Scientist: The target is an Actinomycetes protein of the polyketide cyclase / dehydrase and lipid transport family.

Its sequence is: MPREVHVEETVEIAAPPPVVFATIIDVAAWGRFSPECTGATVLRDGSLAPGSRFSGHNRRGVRRWTTHCVVTELVPDTAFAFDSGAIGLPIASWSYRLEPVRDGRGTVVTEVWHDNRGALMRGIAVVVSGIADRATHNRAAMRVTLDRLKAHLETG

The starting minibinder, 91 residues long, is: DDFDDVDPDDFDDLEFARIVADLLLDLIERGEAEDEEAVRRAANKVEDLIERSEEEGDYEELAEQMAIYREFFRARGYRRFFRRFLRRRGR

Structure prediction before any mutation:
């Protein structure tokens, strides 16, 4: 069977796009939402823009790894995307797209993961992360992330 | 099943990175790389990290990237890679 290389998950949040977007692009705070990412370090102070770099810190049980990310798209209140890699090799593309609903009082967020790994990185990543089926793992993790984002933005 | 007790964690990050670069280039030299372009990019990254770290005195990125290789070798058996490297160096 062909290996799944694309996962998309969606959530509707009762908060306006600017509030949702500001939370998504605060990469240093991702540990609040992600079951795998524990946080991020932005390499240069200031607002993120296309070309901005940050490191993503990840954990699964006792396994830890750091990825290096480059912002590929940032359209205020609408779109945020980045490519991740490590050891000079590509890993993934991630994107978030926001659509206003309820006359701008709500937001539909679509999170997309795309696998950019070649065979070498896939072999290394399986060993390092302990995850053999990244697409299945990411679908569950992305759902958790979006649900936590929704809960945070709607209760707080 | 070999009882070689060489442990990648016995090398500091700079020395370990040199070993990794040599191993990756050896894969290319022997024609054992299934994706030579990817292996060459990985080797070039390691060499660039070594050069920049020594020039700048900042080893944080080197350490982060070598941790990925250390975990890989720990899980896959250091002996396969290190045996090849040690034989080459022991000649």
């Amino acid at each position: 069977m062909p290996r799944e290389v694309h996962v998309e998950e969606t959530v509707e949040i009762a908060a306006p796009p600017p509030v949702v977007f500001a939370t998504i692009i605060d990469v240093a705070a991702w540990g609040r939402f992600s079951p795998e990412c524990t946080g991020a370090t932005v390499l240069r102070d200031g607002s993120l823009a296309p070309g901005s770099r940050f490191s993503g810190h990840n954990r699964r049980g006792v396994r830890r790894w750091t990825t290096h990310c480059v912002v590929t798209e940032l359209v205020p209140d609408t779109a945020f995307a980045f490519d991740s890699g490590a050891i000079g090799l590509p890993i993934a593309s991630w994107s978030y797209r926001l659509e206003p609903v309820r006359d701008g009082r709500g937001t539909v967020v679509t999170e997309v993961w795309h696998d950019n790994r070649g065979a070498l990185m896939r072999g290394i990543a399986v060993v390092v992360s302990g995850i053999a089926d990244r697409a299945t793992h990411n679908r569950a993790a992305m759902r958790v992330t979006l649900d936590r984002l929704k809960a945070h933005l709607e209760t707080g | 099943d070999d009882f070689d007790d060489v442990d990648p964690d016995d090398f500091d990050d700079l020395e370990f990175a040199r070993i990794v670069a040599d191993l990756l280039l050896d894969l290319i030299e022997r024609g054992e790389a299934e994706d030579e372009e990817a292996v060459r990019r990985a080797a070039n990254k390691v060499e660039d990290l070594i050069e920049r770290s020594e020039e700048e005195g900042d080893y944080e990125e080197l350490a982060e990237q070598m941790a990925i290789y250390r975990e890989f070798f720990r899980a896959r058996g250091y002996r396969r890679f290190f045996r090849r490297f040690l034989r080459r160096r022991g000649r």

Where do they meet?

Colleague: At a largely hydrophobic site spanning the target's I87, G88 and L89, the helix carrying I124, V127 and V128, and strand residues T66 and H68. The binder approaches mainly with its second and third helices. All structures and outcomes here are computed predictions, not laboratory measurements.

Scientist: What does E71L do in the binder's third helix?

Colleague: It ranks far lower than the start. E71 rests against target V128, so leucine might seem suitable, but the mutant has no reliable pose to explain the loss.

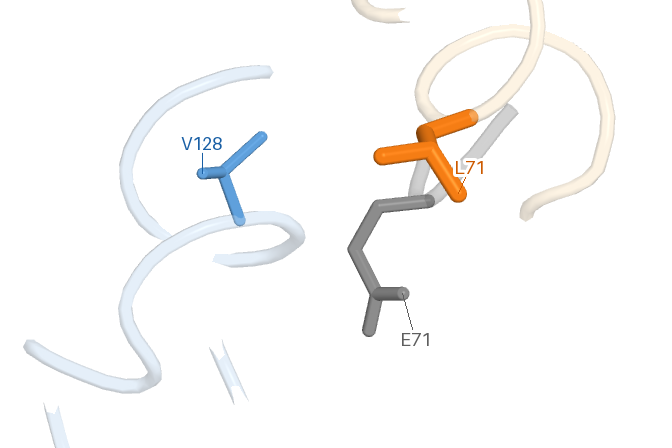
E71L beside target V128, with the old side chain gray, the new one orange and target residues blue. Dashes in these pictures mark polar contacts in a single prediction; some don't hold up in repeat predictions, and the text doesn't count them.

Scientist: What about I68M with E71P, in the same helix?

Colleague: Computed binding goes down sharply. The original residues touch target I87 and V128 respectively, while the mutant cannot be placed with confidence. Proline may disrupt the helix, though methionine could contribute too.

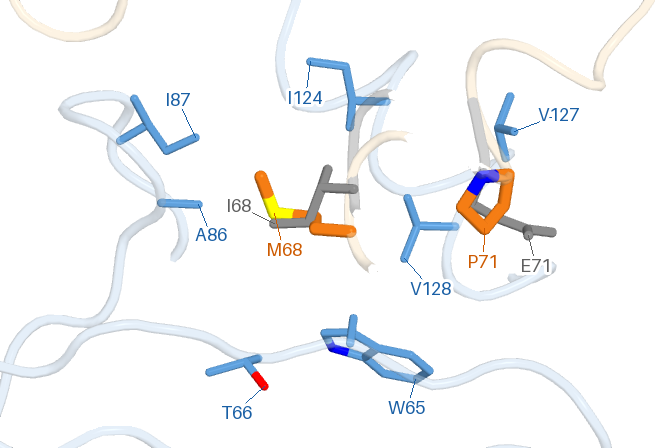
I68M and E71P near target T66, I87, I124, V127 and V128.

Scientist: And I68P alone?

Colleague: That ranks far lower, with an uncertain pose. Proline removes the isoleucine that meets target I87 and cannot donate a helical backbone hydrogen bond, so both packing and shape probably suffer.

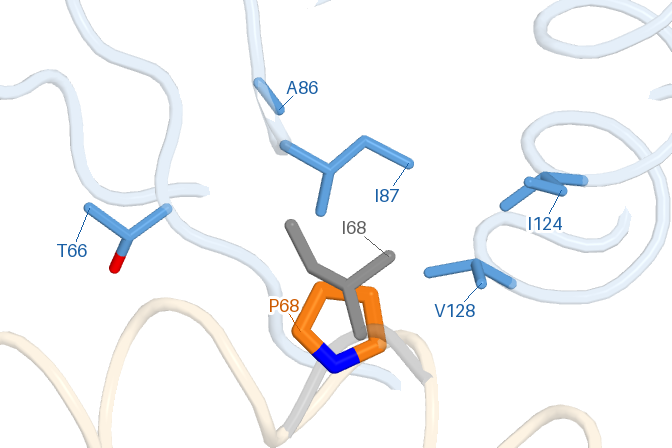
I68P laid onto the earlier pose, near target T66, I87 and I124.

Scientist: How does K45E fare in the second helix?

Colleague: Computed binding drops steeply. K45 lies against target I87 and G88, whereas the mutant finds no convincing placement. A shorter, negatively charged side chain may cover that loop poorly.

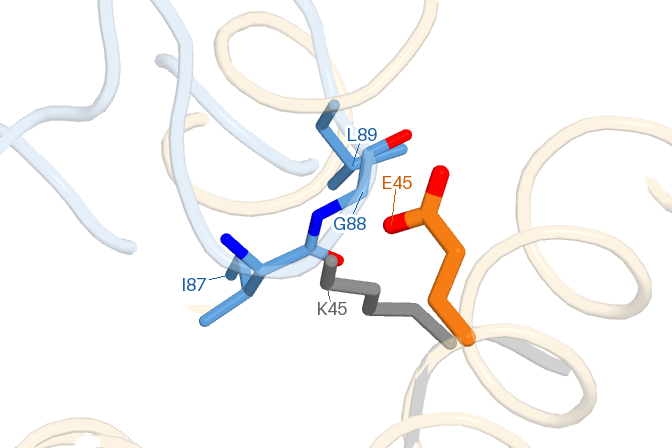
K45E laid onto the earlier pose, beside target I87, G88 and L89.

Scientist: What happens with F72I in the third helix?

Colleague: It ranks far below the start. F72 covers target I124 and V127, and with isoleucine the pose becomes unreliable. The ring's reach and breadth seem to matter beyond its hydrophobicity.

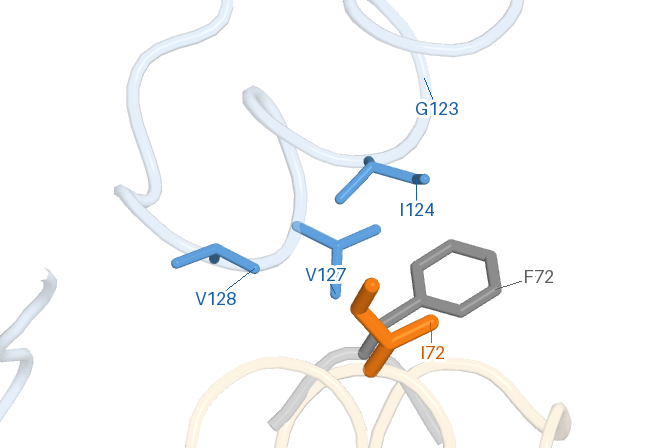
F72I laid onto the earlier pose, facing target G123, I124, V127 and V128.

Scientist: And Y69K, a turn away?

Colleague: Computed binding falls a long way. Y69 leans on target I87, but the mutant's position is uncertain. Trading an aromatic face for a charge probably suits that nonpolar neighbor badly.

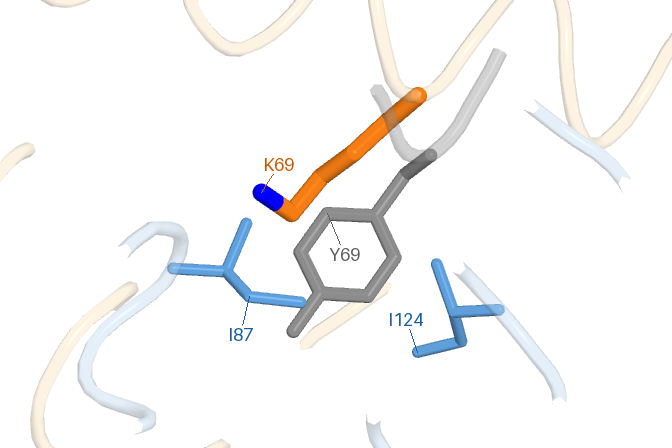
Y69K laid onto the earlier pose, near target I87 and I124.

Scientist: What does K45H do?

Colleague: It ranks far higher and becomes the best design so far. Histidine touches target I87 and G88 just as lysine does, so the contacts alone don't explain the gain. Perhaps a compact, mostly neutral ring fits the loop more snugly.

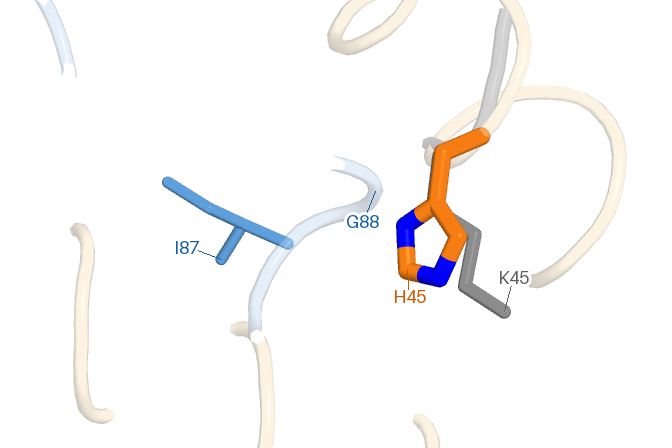
K45H against target I87 and G88.

Scientist: Building on H45, what about E61S in the third helix with Y78E in the fourth?

Colleague: Computed binding goes down greatly. In the best design so far, E61 meets target H68 and Y78 meets target V127. Neither replacement holds a consistent contact, and either loss could be responsible.

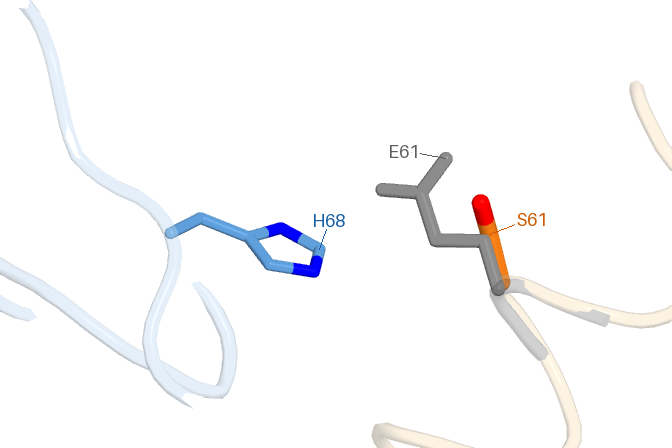
E61S near target H68.

Scientist: And A38S with V39L, in the second helix?

Colleague: The pair ranks lower. Serine keeps alanine's contact with target L120, leucine settles against L120 where valine only grazes it, and binder R41 gains a hydrogen bond to the target's G88 backbone. These contacts don't account for the decline.

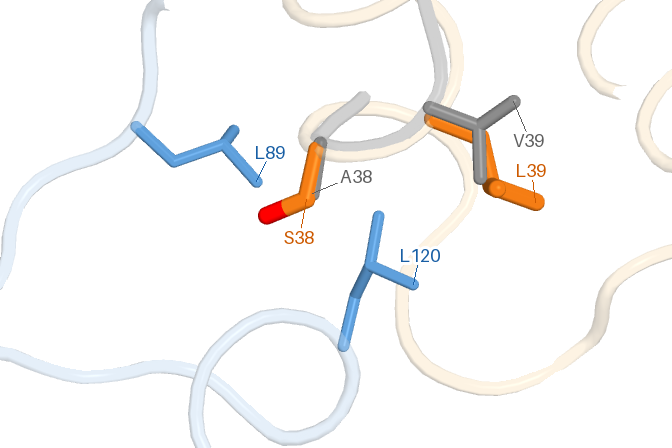
A38S and V39L beside target L89 and L120.

Scientist: How about R41Y, in that same helix?

Colleague: It ranks much lower. Arginine only brushes target G88, L89 and P90 in the best design so far, and tyrosine makes no lasting contact. Its bulky, rigid ring may be hard to accommodate there.

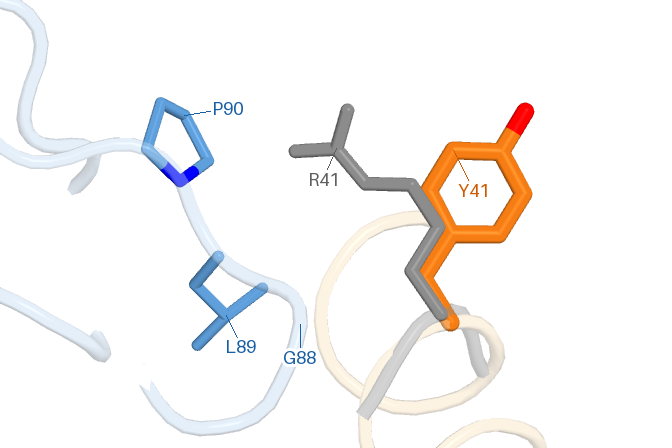
R41Y near target G88, L89 and P90.

Scientist: What comes of L24F in the first helix together with A38E?

Colleague: Computed binding goes up, and both changes are carried forward. F24 reaches target L120, where leucine has no stable contact. A38 touches only L120, but E38 lies against target L89, G118 and L120 and hydrogen-bonds to the backbone of G118, A119, L120 and M121. Exposed backbone NH groups at the start of a helix suit a carboxylate, so this looks like a helix cap.

Binder E34 also picks up target A119, and R41 engages target G88 and L89, while E61 and Q65 let go of target H68. Neither change can be credited alone.

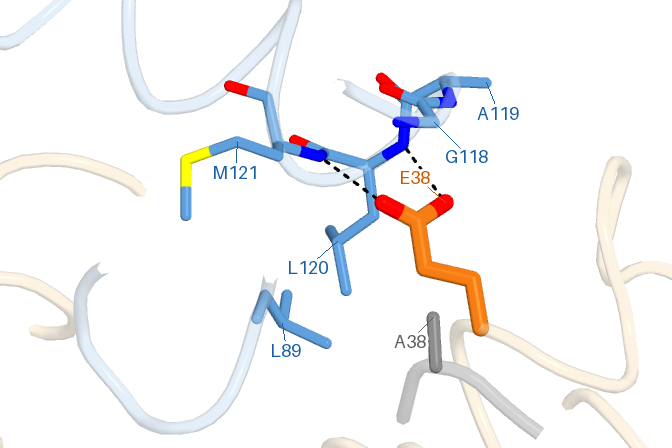
A38E with target L89, G118, A119, L120 and M121.

Scientist: From there, what about H45E with Y69F?

Colleague: That mutant ranks far lower. Glutamate keeps target G88 but loses I87, while phenylalanine retains tyrosine's contact with I87. Binder Q65 gains hydrogen bonds to target H68 and the I87 backbone, but E34's contact and R41's hydrogen bond disappear. The result echoes K45E, though the missing tyrosine hydroxyl could also matter.

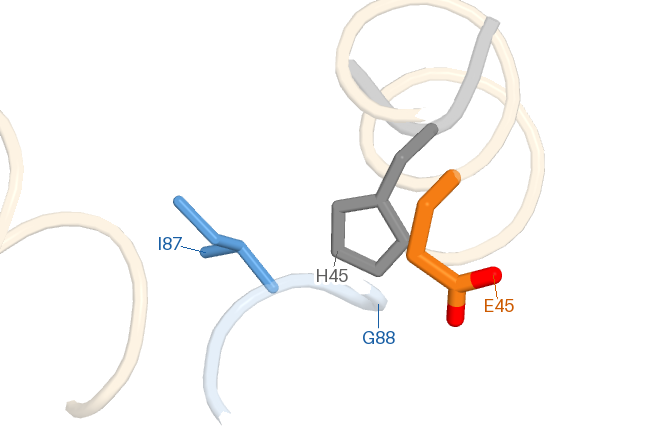
H45E beside target I87 and G88.

Scientist: And E34S, in a binder loop, with Y69Q?

Colleague: Computed binding goes down heavily. Serine gives up target A119. Glutamine still reaches target I87, but the pose shifts, separating binder I68 from I87 and binder E71 from target V127. The aromatic ring may help seat the binder, although the two changes cannot be disentangled.

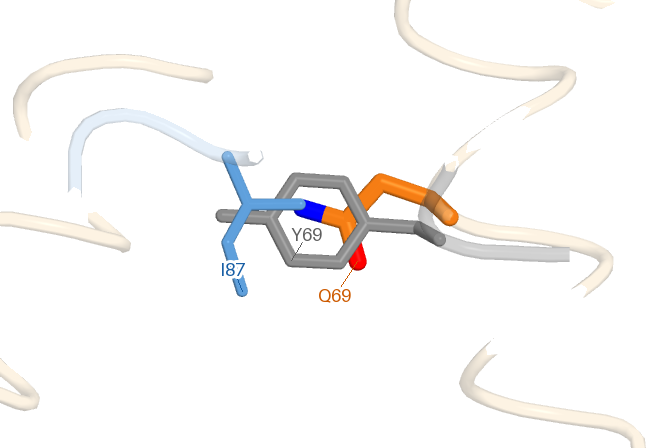
Y69Q beside target I87, with the old binder laid onto the new pose.

Scientist: What does R41Q do?

Colleague: The ranking is essentially unchanged, so arginine stays. Glutamine makes the same hydrogen bond to the target's G88 backbone and the same contact with L89, suggesting that the positive charge is dispensable.

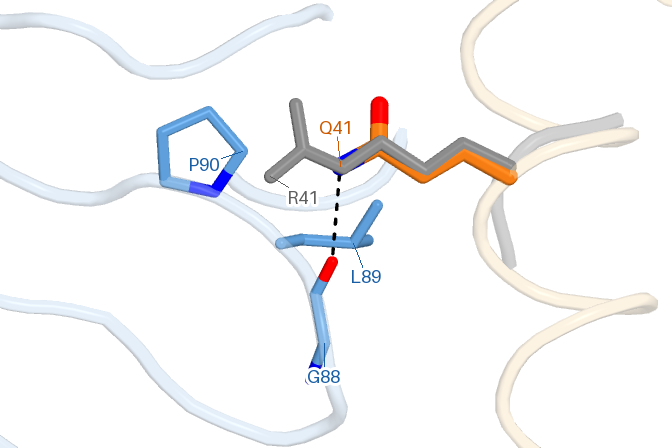
R41Q beside target G88, L89 and P90.

Scientist: And R41H with E71I?

Colleague: Computed binding holds about level, and neither change is kept. Histidine preserves the bond to target G88 but loses L89. Binder position 71 moves from target V127 to V128, and binder Y78 comes against V127. The effects might be small or might offset each other.

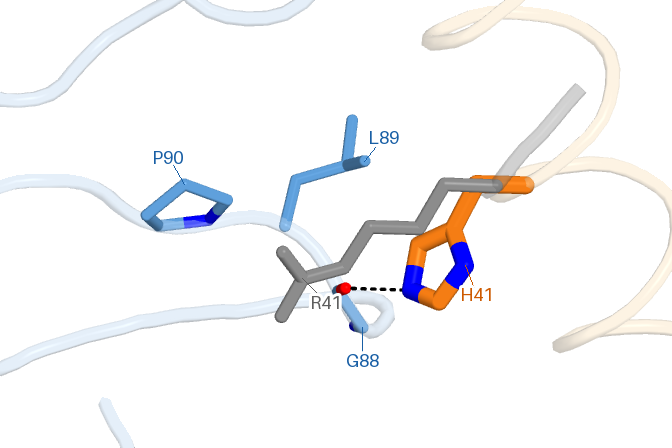
R41H near target G88, L89 and P90.

Scientist: How about E38N with A75L, in the loop after the third helix?

Colleague: It ranks far lower. Asparagine only skims the target and loses glutamate's backbone hydrogen bonds, while leucine touches target V127 as alanine does. The contacts of binder E34 and E71 go too, along with R41's hydrogen bond. A shorter, neutral side chain probably caps the target helix poorly, though leucine's bulk may contribute.

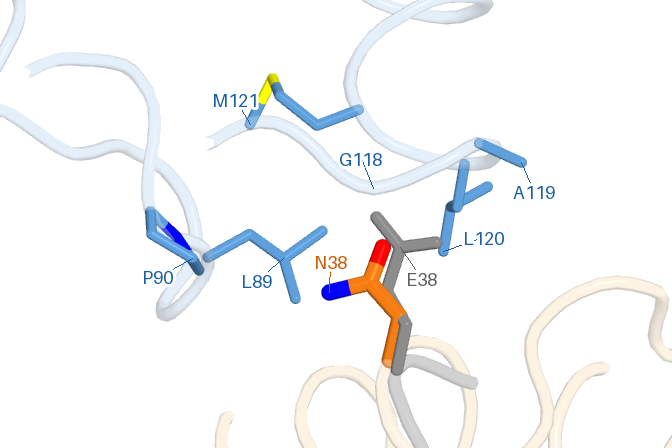
E38N near target L89, P90 and G118 through M121.

Scientist: What about A42V with H45F, both in the second helix?

Colleague: There is a large fall in computed binding. Valine still meets target L89, and phenylalanine still meets I87 and G88. Binder Q65 gains hydrogen bonds, but E34, E71 and F72 lose target A119, V127 and L120 respectively. Extra bulk near the target's loop may lever the binder away from the target helix.

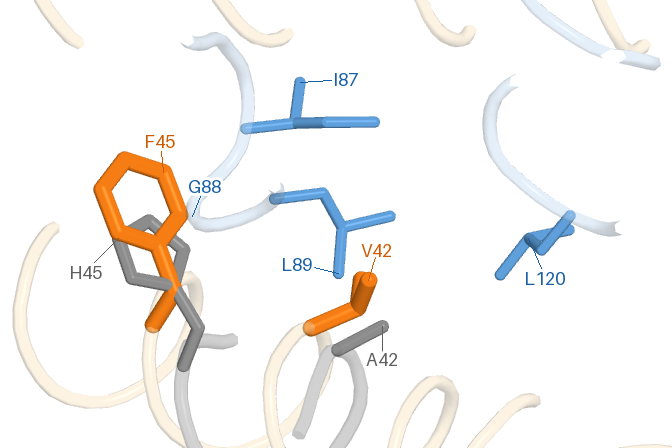
H45F and A42V with target I87, G88, L89 and L120.

Scientist: And E71T with the fourth-helix change F81L?

Colleague: This ranks higher, and both are kept. Glutamate rests on target V127, whereas threonine only grazes V127 and V128, and binder Y78 now settles onto V127. Neither residue at binder position 81 touches the target consistently. Removing a charge beside the valines may help, or the fourth helix may sit differently, but neither change is isolated.

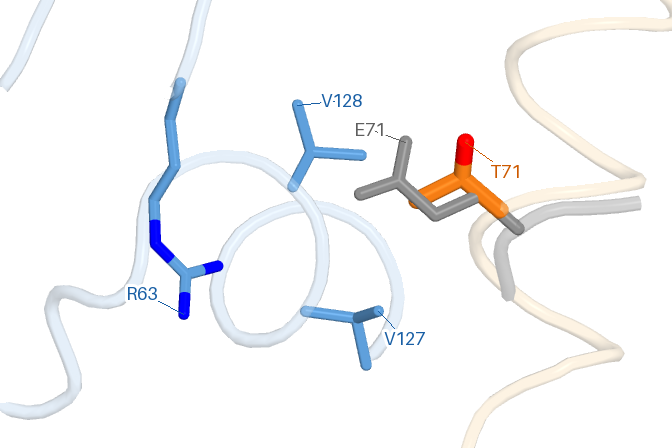
E71T near target R63, V127 and V128.

Scientist: Which design is best overall?

Colleague: That last mutant, carrying L24F, A38E, K45H, E71T and F81L. It ranks far above the start and has a confident predicted interface.

Its sequence is: DDFDDVDPDDFDDLEFARIVADLFLDLIERGEAEDEEEVRRAANHVEDLIERSEEEGDYEELAEQMAIYRTFFRARGYRRLFRRFLRRRGR

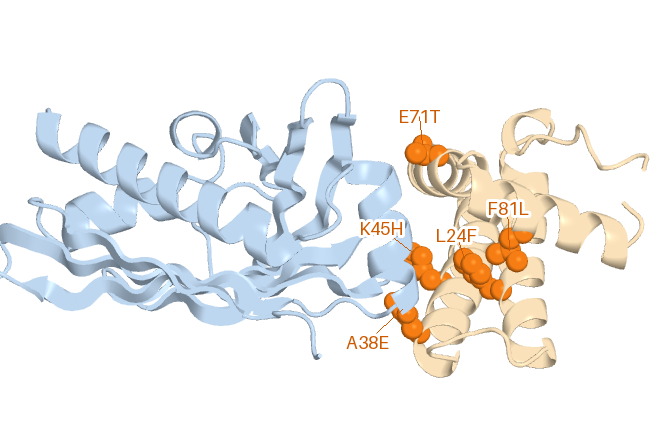
The final complex, with the target pale blue, the binder pale orange and side chains that differ from the start as orange spheres.

Scientist: So what does this target want from a binder?

Colleague: The predictions favor close nonpolar packing combined with hydrogen bonds to exposed backbone. Around target I87, they favor binder H45, the clearest single gain, alongside Q65, I68 and aromatic Y69, with small A42 against target L89. Along the target helix, binder F72 spans L120, G123, I124 and V127, supported by F24 on L120 and by A75 and Y78 on V127.

For the binder's polar contacts, they favor glutamate at 38 to cap that helix, with E34 nearby, and a donor at 41, such as arginine or glutamine, for target G88. Threonine at 71 appears in the best design, but that position follows no simple rule.

They disfavor proline in the third helix, glutamate at 45, lysine at 69, isoleucine at 72 and tyrosine at 41. On evidence from paired changes, they also argue against asparagine at 38 and added bulk at 42 and 45.